# Mutating a nanobody against a bacterial PIN-family toxin

The starting design was a 126-residue nanobody that sat against a putative bacterial PIN-family toxin, from a toxin-antitoxin system, using all three CDRs. Every structure and effect described here came from computational prediction, not measurement, and real binding may differ.

Target: MPRVRVVLDTNILVCALITKNTPPDELYQAWLRNDIELVTSDAQIDEVTDVLARPRLRKFVDSDEAAQMVAAIHRHAVVLSGVPVTKRSPDPKDDPILAVAVAGNAELVVSGDRSDMLALGDVEGIPILSAREALSIALKAKSSDDA

Starting nanobody: QVQLVESGGGLVQAGGSLRLSCAVSGRNFYPVAAGWFRQAPGKEREFVATIYFNRDETLYADSVKGRFTISRDTAKNMVFLQMNSLKIEDTALYYCAVEVIELKGSSSSIILNDYWGQGTQVTVSS

Here is the predicted structure of the unmutated complex.
């Protein structure tokens, strides 16, 4: 079975690193195991890097862990450049993430933002799901591969 | 909305033990740290212990180090404070606090908030 192609919004990637045994963390671990395929962009990698460098987050994530995530994304994710961004969300900061999903032919987008991202429901037929829902899909795909 | 409910307080003789519990409930958040604080009558609230959830790293006030242990149960969203070798000066109202990431606002926003319980009374008698 081909791996599910997933866009994880920035907050999901950050939560994956600073929490343990949560749906974001389990999705990140699933990606490290090659159970899912991550689609991202240079712009999103820069955003993750900037967020993880914030002083208030340093007590939860040391610089080695942050650098390891960013390096893993550069080496193993599908990284898009020059993605055209159009308006799709009430919050324009969401539009680059949605544009990556469309341009990268993602099969789902994962977000915790209930007011904007999850409320959209989909982008051009690509479902926007919570981390819990997306993890359910990733575990189901894993069970099929093990069979 | 995050809610915290402490329990396990009470009256105990000096040298005894108590275990405090803090139940954390709500939706659309991920706890990243928890702590215990205490306030004796007429004094300012003081730090007791913190646990950071990523690596279960703990920090203690000097006055309780070696006697108190903070821990958690991730599956049940519970935080605990095991208090051993209790002294009269440990008498206080003990508060649980958690720091959480809230899942709201734009996909690029990280919102960290602190939440506090009502407290549970610990009284150590001679």
């Amino acid at each position: 079975m081909p791996r599910v192609r997933v866009v994880l919004d920035t907050n999901i990637l950050v939560c994956a690193l600073i929490t343990k045994n949560t749906p974001p963390d389990e999705l990140y671990q699933a990606w490290l195991r090659n159970d899912i395929e991550l689609v991202t962009s240079d712009a999103q990698i820069d955003e993750v890097t900037d967020v993880l460098a914030r002083p208030r987050l340093r007590k939860f994530v040391d610089s080695d862990e942050a650098a390891q995530m960013v390096a893993a994304i550069h080496r193993h994710a599908v990284v898009l450049s020059g993605v055209p961004v159009t308006k799709r969300s009430p919050d324009p900061k969401d539009d680059p993430i949605l544009a990556v999903a469309v341009a990268g032919n993602a099969e789902l987008v994962v977000s915790g933002d209930r007011s904007d991202m999850l409320a959209l429901g989909d982008v051009e037929g690509i479902p926007i799901l919570s981390a819990r829902e997306a993890l359910s899909i990733a575990l189901k795909a894993k069970s099929s591969d093990d069979a | 909305q995050v809610q915290l409910v402490e329990s396990g307080g009470g009256l105990v003789q000096a040298g005894g033990s108590l275990r405090l519990s803090c139940a954390v409930s709500g939706r659309n958040f991920y706890p990243v740290a928890a702590g215990w604080f205490r306030q004796a009558p007429g004094k300012e609230r003081e730090f007791v212990a913190t646990i950071y959830f990523n690596r279960d790293e703990t920090l203690y006030a000097d006055s309780v180090k070696g006697r108190f242990t903070i821990s958690r149960d991730t599956a049940k969203n519970m935080v605990f404070l095991q208090m051993n070798s209790l002294k009269i000066e440990d008498t206080a109202l003990y508060y649980c606090a958690v720091e959480v990431i809230e899942l709201k606002g734009s996909s690029s926003s990280i919102i960290l908030n602190d939440y506090w319980g009502q407290g549970t009374q610990v009284t150590v008698s001679s």

Numbering runs sequentially along each chain, not by an antibody scheme. CDR1 lay over target C15, I18 and P24, while CDR2 met target K20, K59 and F60. The long CDR3 reached toward target D9, N11 and D94 with its serine-rich tip, and its base rested against R56, L57 and F60. Mutations always refer to the nanobody, and each mutant was compared with the best design so far, called the working design.

## The CDR3 base and neighbouring loops

The first mutant was E99→W. This CDR3 glutamate formed salt bridges with target R56 and K59 and lay against F60. The tryptophan form was predicted to grip the target less tightly, and it had no reliable pose. It probably suffered from putting a bulky neutral ring where a carboxylate had complemented positive charges.

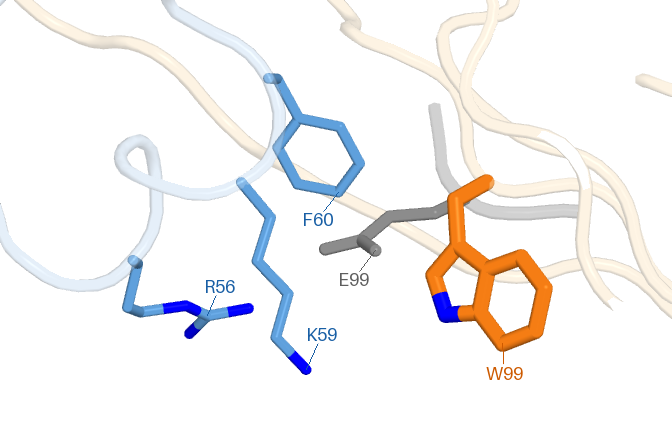
E99→W beside target R56, K59 and F60, with the old side chain gray, the new one orange and target residues blue. Only one of the repeated predictions is pictured each time, with dashes for its possible hydrogen bonds; a bond that most other predictions lack is treated as absent in the text.

Next came Y30→W + R55→Y + L112→E. Y30 in CDR1 rested on target C15, T19, T22 and P24, and R55 in CDR2 grazed F60, D62 and E65. L112 in CDR3 nestled against target R56, L57 and F60, with a backbone hydrogen bond to R56. The predicted binding outlook was strongly negative. No dependable complex emerged, and the blame could not be assigned, although a charge against L57 and F60 was one plausible problem.

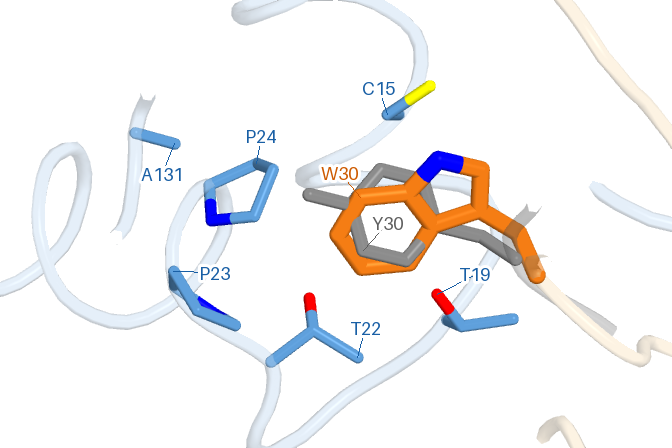
Y30→W with target C15, T19, T22, P23, P24 and A131.

L112→Q changed only that leucine in the R56, L57 and F60 patch. As a result, much of the predicted affinity was lost, along with any trustworthy pose. Glutamine is about as large as leucine, so its polar amide was the likely trouble on this greasy surface.

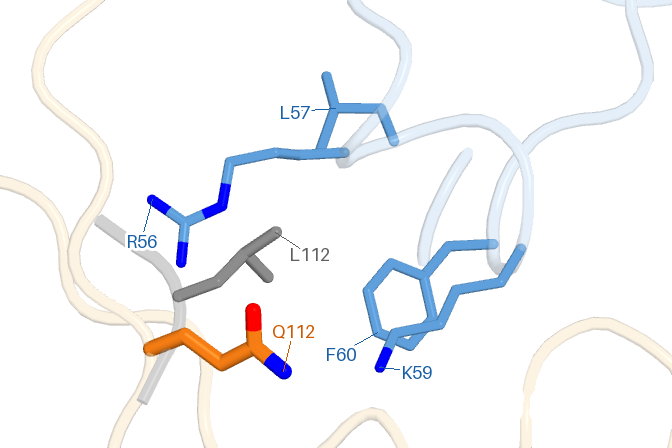
L112→Q with target R56, L57, K59 and F60.

R55→M + S108→E + L112→Y altered the same lightly engaged arginine and well-seated leucine, plus a CDR3 serine that hydrogen-bonded to target E47. Following these mutations, the target was expected to be bound far worse than by the working design. The binder could not be placed with confidence. Glutamate may have repelled E47, or tyrosine may have been too big for the leucine's spot, but neither was tested alone.

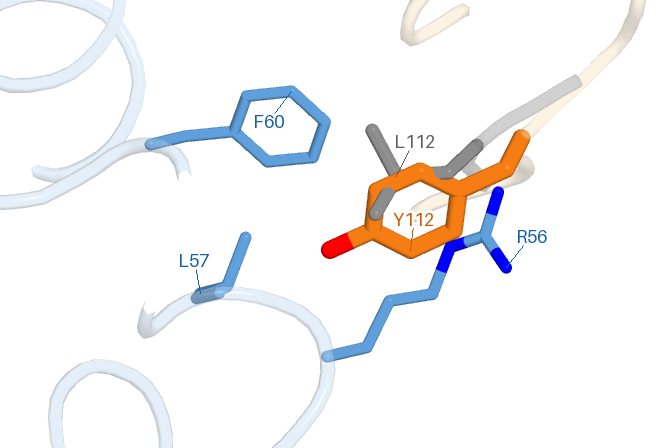
L112→Y with target R56, L57 and F60.

L112→R put a long cationic side chain in place of the leucine touching target R56, L57 and F60. This form was predicted to hold the target much less tightly, with no settled pose. Repulsion from R56 may have contributed, but the simplest reading of all the replacements was that this position needed a compact hydrophobic side chain.

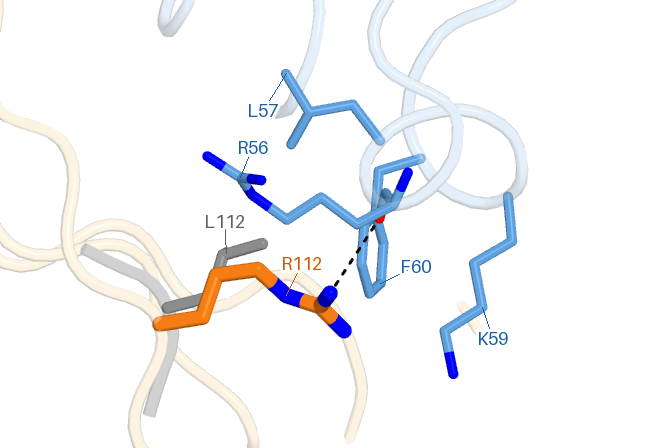
L112→R with target R56, L57, K59 and F60.

## CDR2 and the middle of CDR3

N54→D changed a CDR2 asparagine that touched target I18 and hydrogen-bonded to the backbone of F60, while its own backbone bonded to K20. The computed outlook for binding was negative, and the pose was uncertain. Aspartate keeps the shape but cannot donate a hydrogen bond from its side chain, and its charge probably sat poorly near target E65.

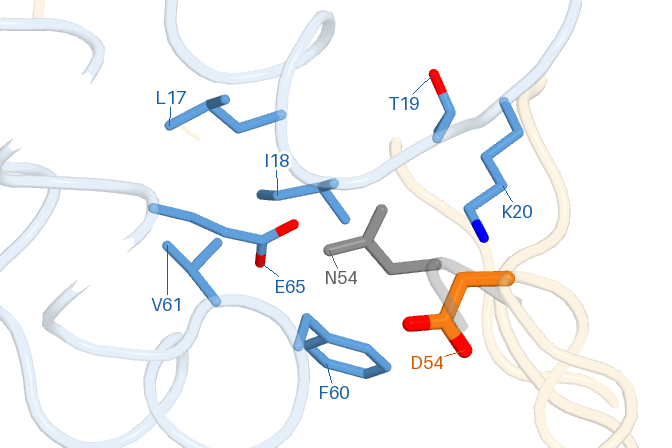
N54→D with target L17, I18, T19, K20, F60, V61 and E65.

N54→R + S109→G + D114→P replaced that same asparagine and two CDR3 residues. S109 only brushed target N11, and D114 formed a salt bridge with target R56. With these mutations, predicted affinity was gained, and this became the working design.

Binder R54 formed salt bridges with target D25 and E65, hydrogen-bonded to the backbone of A16 and T19, and lay along L17. G109 made a backbone hydrogen bond to N11, and the backbone of S108 picked up one to the target's own R54. P114 had no lasting contact, and I110 left target V51. Arginine looked well suited to a site of carboxylates and backbone carbonyls, but the gain belonged to the three mutations together.

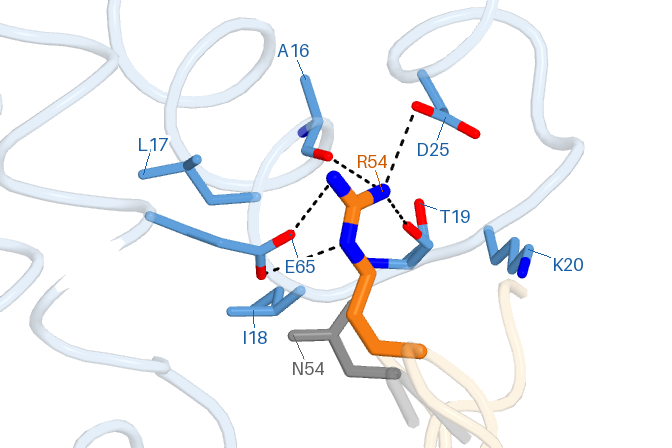
N54→R with target A16, L17, I18, T19, K20, D25 and E65.

L103→R replaced a CDR3 leucine lying against target N11, C15 and G112. After this mutation, the target was predicted to be bound far worse than by the working design, and no convincing pose was found. This snug, uncharged spot probably had little room for a long charged side chain.

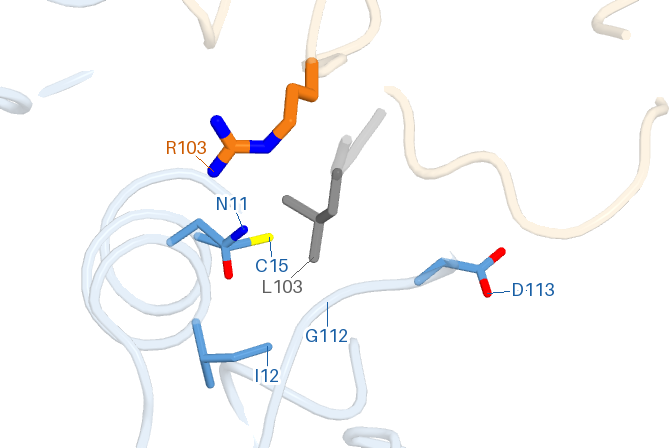
L103→R, overlaid on the earlier design's pose, with target N11, I12, C15, G112 and D113.

Y52→W + F53→K + R54→L rewrote a stretch of CDR2. Y52 leaned on target F60, F53 skimmed K20, and R54 held D25, E65 and the nearby backbone. This form was expected to grip much less tightly and had no reliable placement. Leucine could make none of the arginine's polar bonds, though crowding from tryptophan or a lysine near K20 could also have hurt.

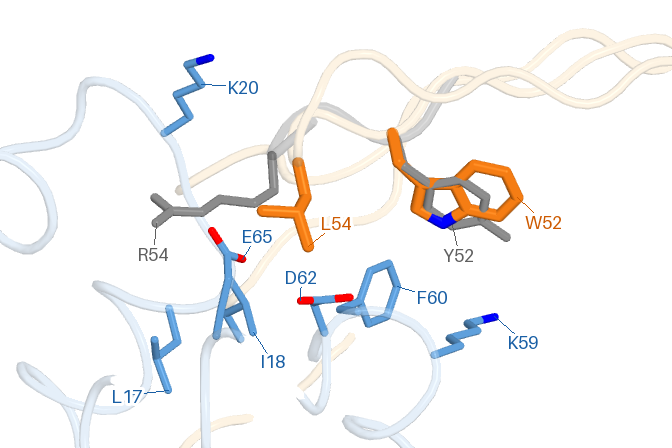
R54→L and Y52→W, overlaid on the earlier design's pose, with target L17, I18, K20, K59, F60, D62 and E65.

R54→Y + L103→E + S107→N changed the arginine bridging target D25 and E65, the leucine against N11, C15 and G112, and a serine whose backbone bonded to N11 and D94. The modelled binding outlook was strongly negative, without a credible pose. Lost salt bridges, a charge in a hydrophobic position and a bulkier loop tip were all possible causes.

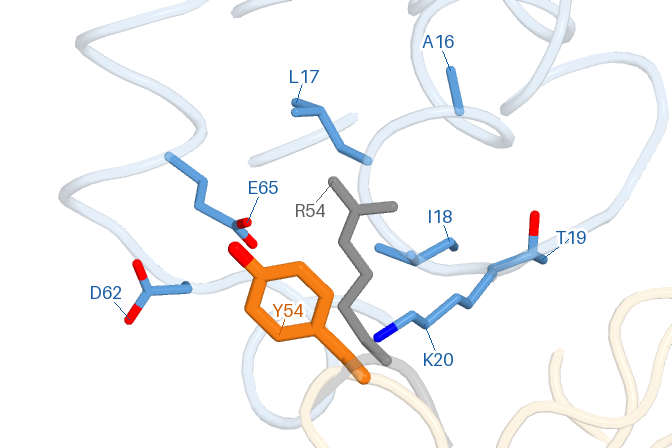
R54→Y, overlaid on the earlier design's pose, with target A16, L17, I18, T19, K20, D62 and E65.

F53→Y added a hydroxyl to the ring that skimmed target K20. Predicted affinity was essentially neither gained nor lost, so the working design kept phenylalanine. Tyrosine made the same glancing contact, which suggested that the hydroxyl had nothing to engage.

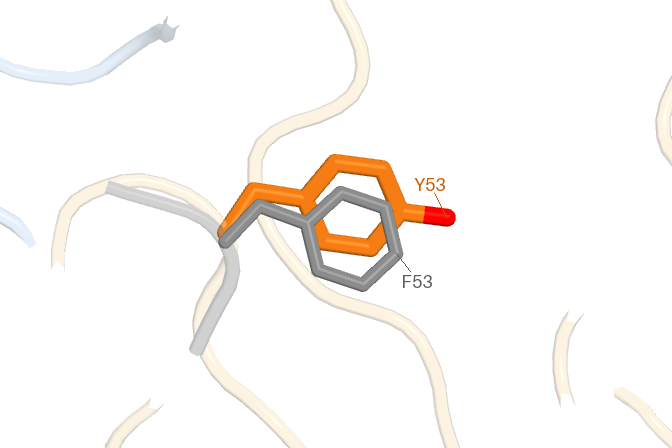
F53→Y, with no target residue near enough to be drawn.

## Around the CDR3 tip

S107→G removed the side chain of the serine whose backbone bonded to target N11 and D94. Following this mutation, the target was expected to be bound better than by the working design, so the glycine was carried forward.

G107 kept the backbone pairing with N11 and bonded to target D9 in place of D94. Binder G105 gained a backbone bond to N11, and N28 in CDR1 re-established its contact and hydrogen bond with target R114. Meanwhile S106 lost its contact with target K93, and S108 lost a hydrogen bond to E47. Glycine's small size and flexibility probably let the loop present its backbone more comfortably.

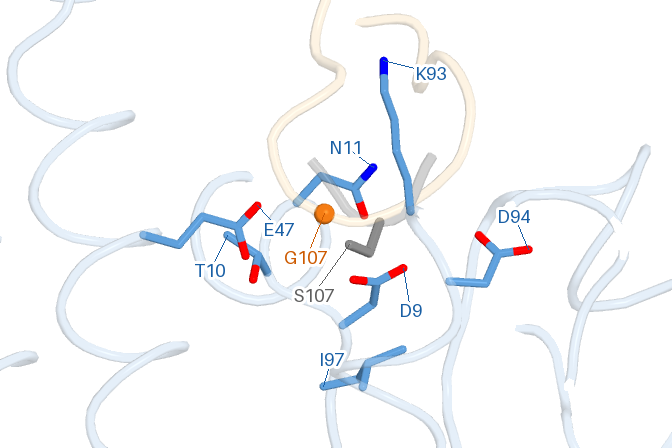
S107→G with target D9, T10, N11, E47, K93, D94 and I97.

I110→H replaced an isoleucine seated against target N11 and V14. The histidine form was predicted to grip much less tightly, and its position on the target was unresolved. A flat polar ring was probably a poor substitute for a branched hydrocarbon against valine.

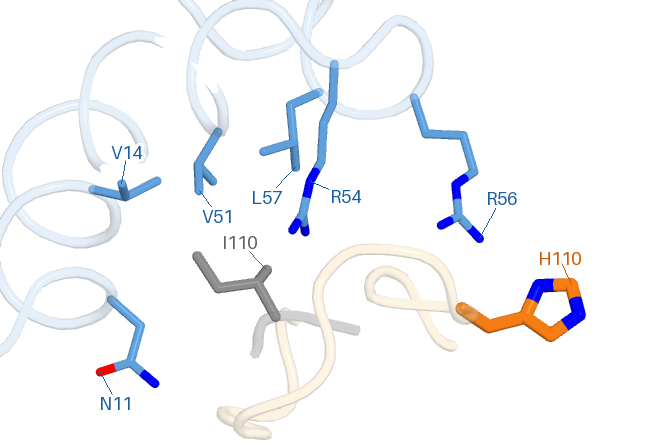
I110→H, overlaid on the earlier design's pose, with target N11, V14, V51, R54, R56 and L57.

F53→D + R54→H + G107→H altered the ring near target K20, the arginine bonded to D25, E65 and the backbone of A16, L17 and T19, and the glycine bonded to D9 and N11. The predicted outlook was strongly negative, with no dependable complex. Histidine may have been too short at 54 and too bulky at 107, but the effects could not be separated.

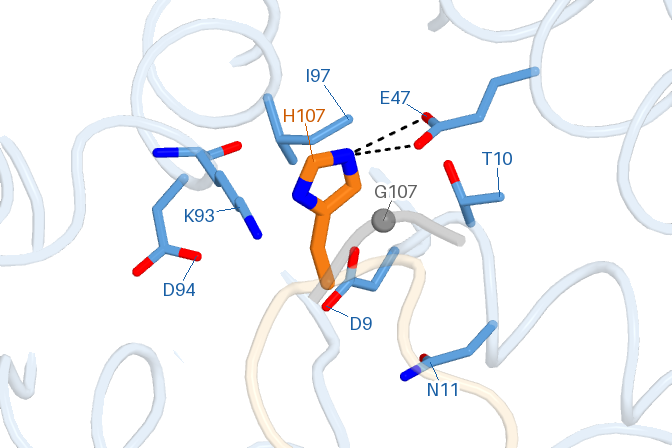
G107→H with target D9, T10, N11, E47, K93, D94 and I97.

## CDR1 and CDR2 around target I18

V32→A trimmed a CDR1 valine that touched target I18 and F60. As a result, computed affinity was gained, and this mutant became the working design.

A32 touched only F60, but CDR2 shifted its contacts. Y52 met target K59, R54 settled against T19, and R55 hydrogen-bonded to the backbone of K59. In exchange, R54 lost its bond to the L17 backbone, R55 its salt bridge with D62, and L112 its contact with R56. The smaller residue may have let neighbouring loops seat better, though these trades did not clearly explain the gain.

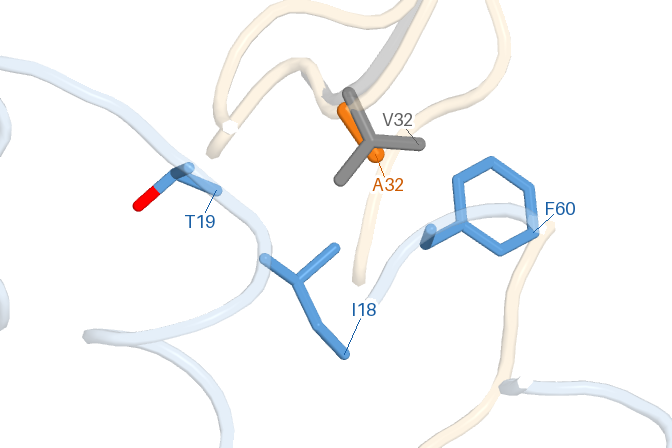
V32→A with target I18, T19 and F60.

R54→Y was then made alone. The arginine lay along target L17, I18 and T19, bonded to the A16 and T19 backbone, and paired with D25 and E65. With tyrosine there, the target was predicted to be bound worse than by the working design.

Y54 touched target I18, F60, V61 and D62 and made a backbone bond with I18. Binder P31 gained a backbone bond to T19 and R55 regained D62, but R55 let go of K59 and F60, and I101 left C15. The new contacts apparently could not replace the arginine's salt bridges and hydrogen bonds.

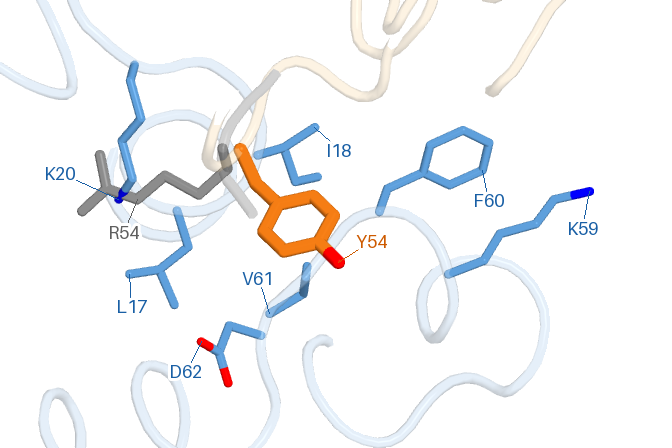
R54→Y with target L17, I18, K20, K59, F60, V61 and D62.

R54→G removed the side chain that linked target D25, E65 and the A16 and T19 backbone. The glycine form was expected to grip less tightly. G54 made only a backbone bond with I18. Binder P31 and F53 picked up target T19, while R55 lost its bond to K59. Since both a large ring and no side chain fell short, the arginine's charge and hydrogen-bond donors probably mattered more than its bulk.

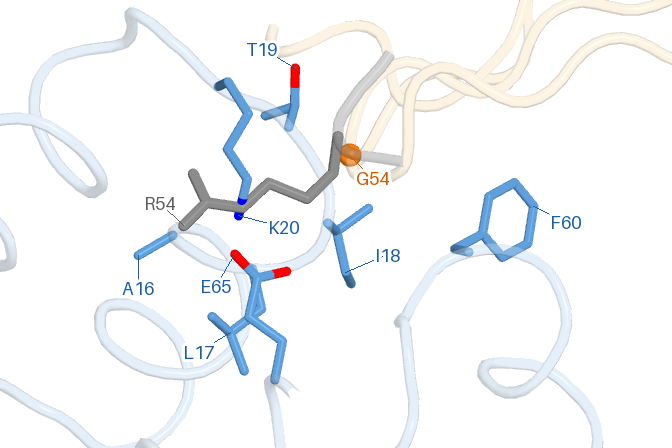
R54→G with target A16, L17, I18, T19, K20, F60 and E65.

## The resulting interface

The best design overall carried V32→A + N54→R + S107→G + S109→G + D114→P. It was predicted to bind far better than the start, with moderate confidence in the modelled interface.

Final nanobody: QVQLVESGGGLVQAGGSLRLSCAVSGRNFYPAAAGWFRQAPGKEREFVATIYFRRDETLYADSVKGRFTISRDTAKNMVFLQMNSLKIEDTALYYCAVEVIELKGSGSGIILNPYWGQGTQVTVSS

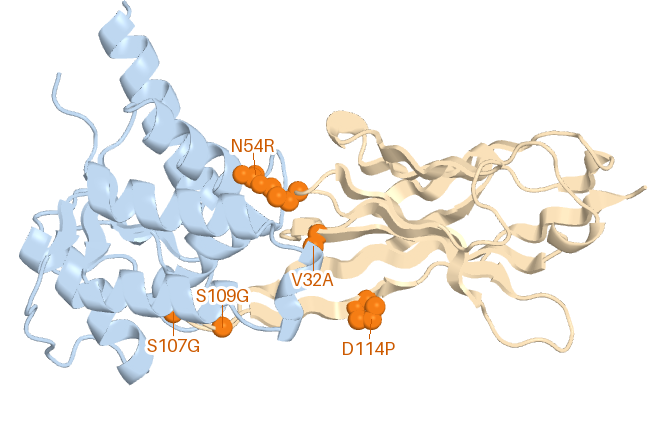
The whole final complex, with the target pale blue, the binder pale orange and the side chains that differ from the start as orange spheres.

The predictions favored arginine at binder position 54, reaching target D25 and E65 and the backbone of A16 and T19. At the CDR3 tip they favored glycine at 107, where the backbone bonded to target D9 and N11. G109 and P114 were compatible with this arrangement but were never tested alone.

Around these polar anchors, the predictions favored aliphatic side chains: L103 against target N11 and G112, I110 against V14, and L112 against F60. Target F60 was a hub, also contacted by binder A32, A33, Y52, R55 and E99. Alanine was preferred to valine at 32, and glutamate to tryptophan at 99, although E99's original salt bridges were absent from the final model. Position 53 accepted phenylalanine or tyrosine.

The changes to avoid, by these predictions, were polar or charged residues at 103, 110 and 112, giving up the arginine at 54, and probably added bulk at the CDR3 tip.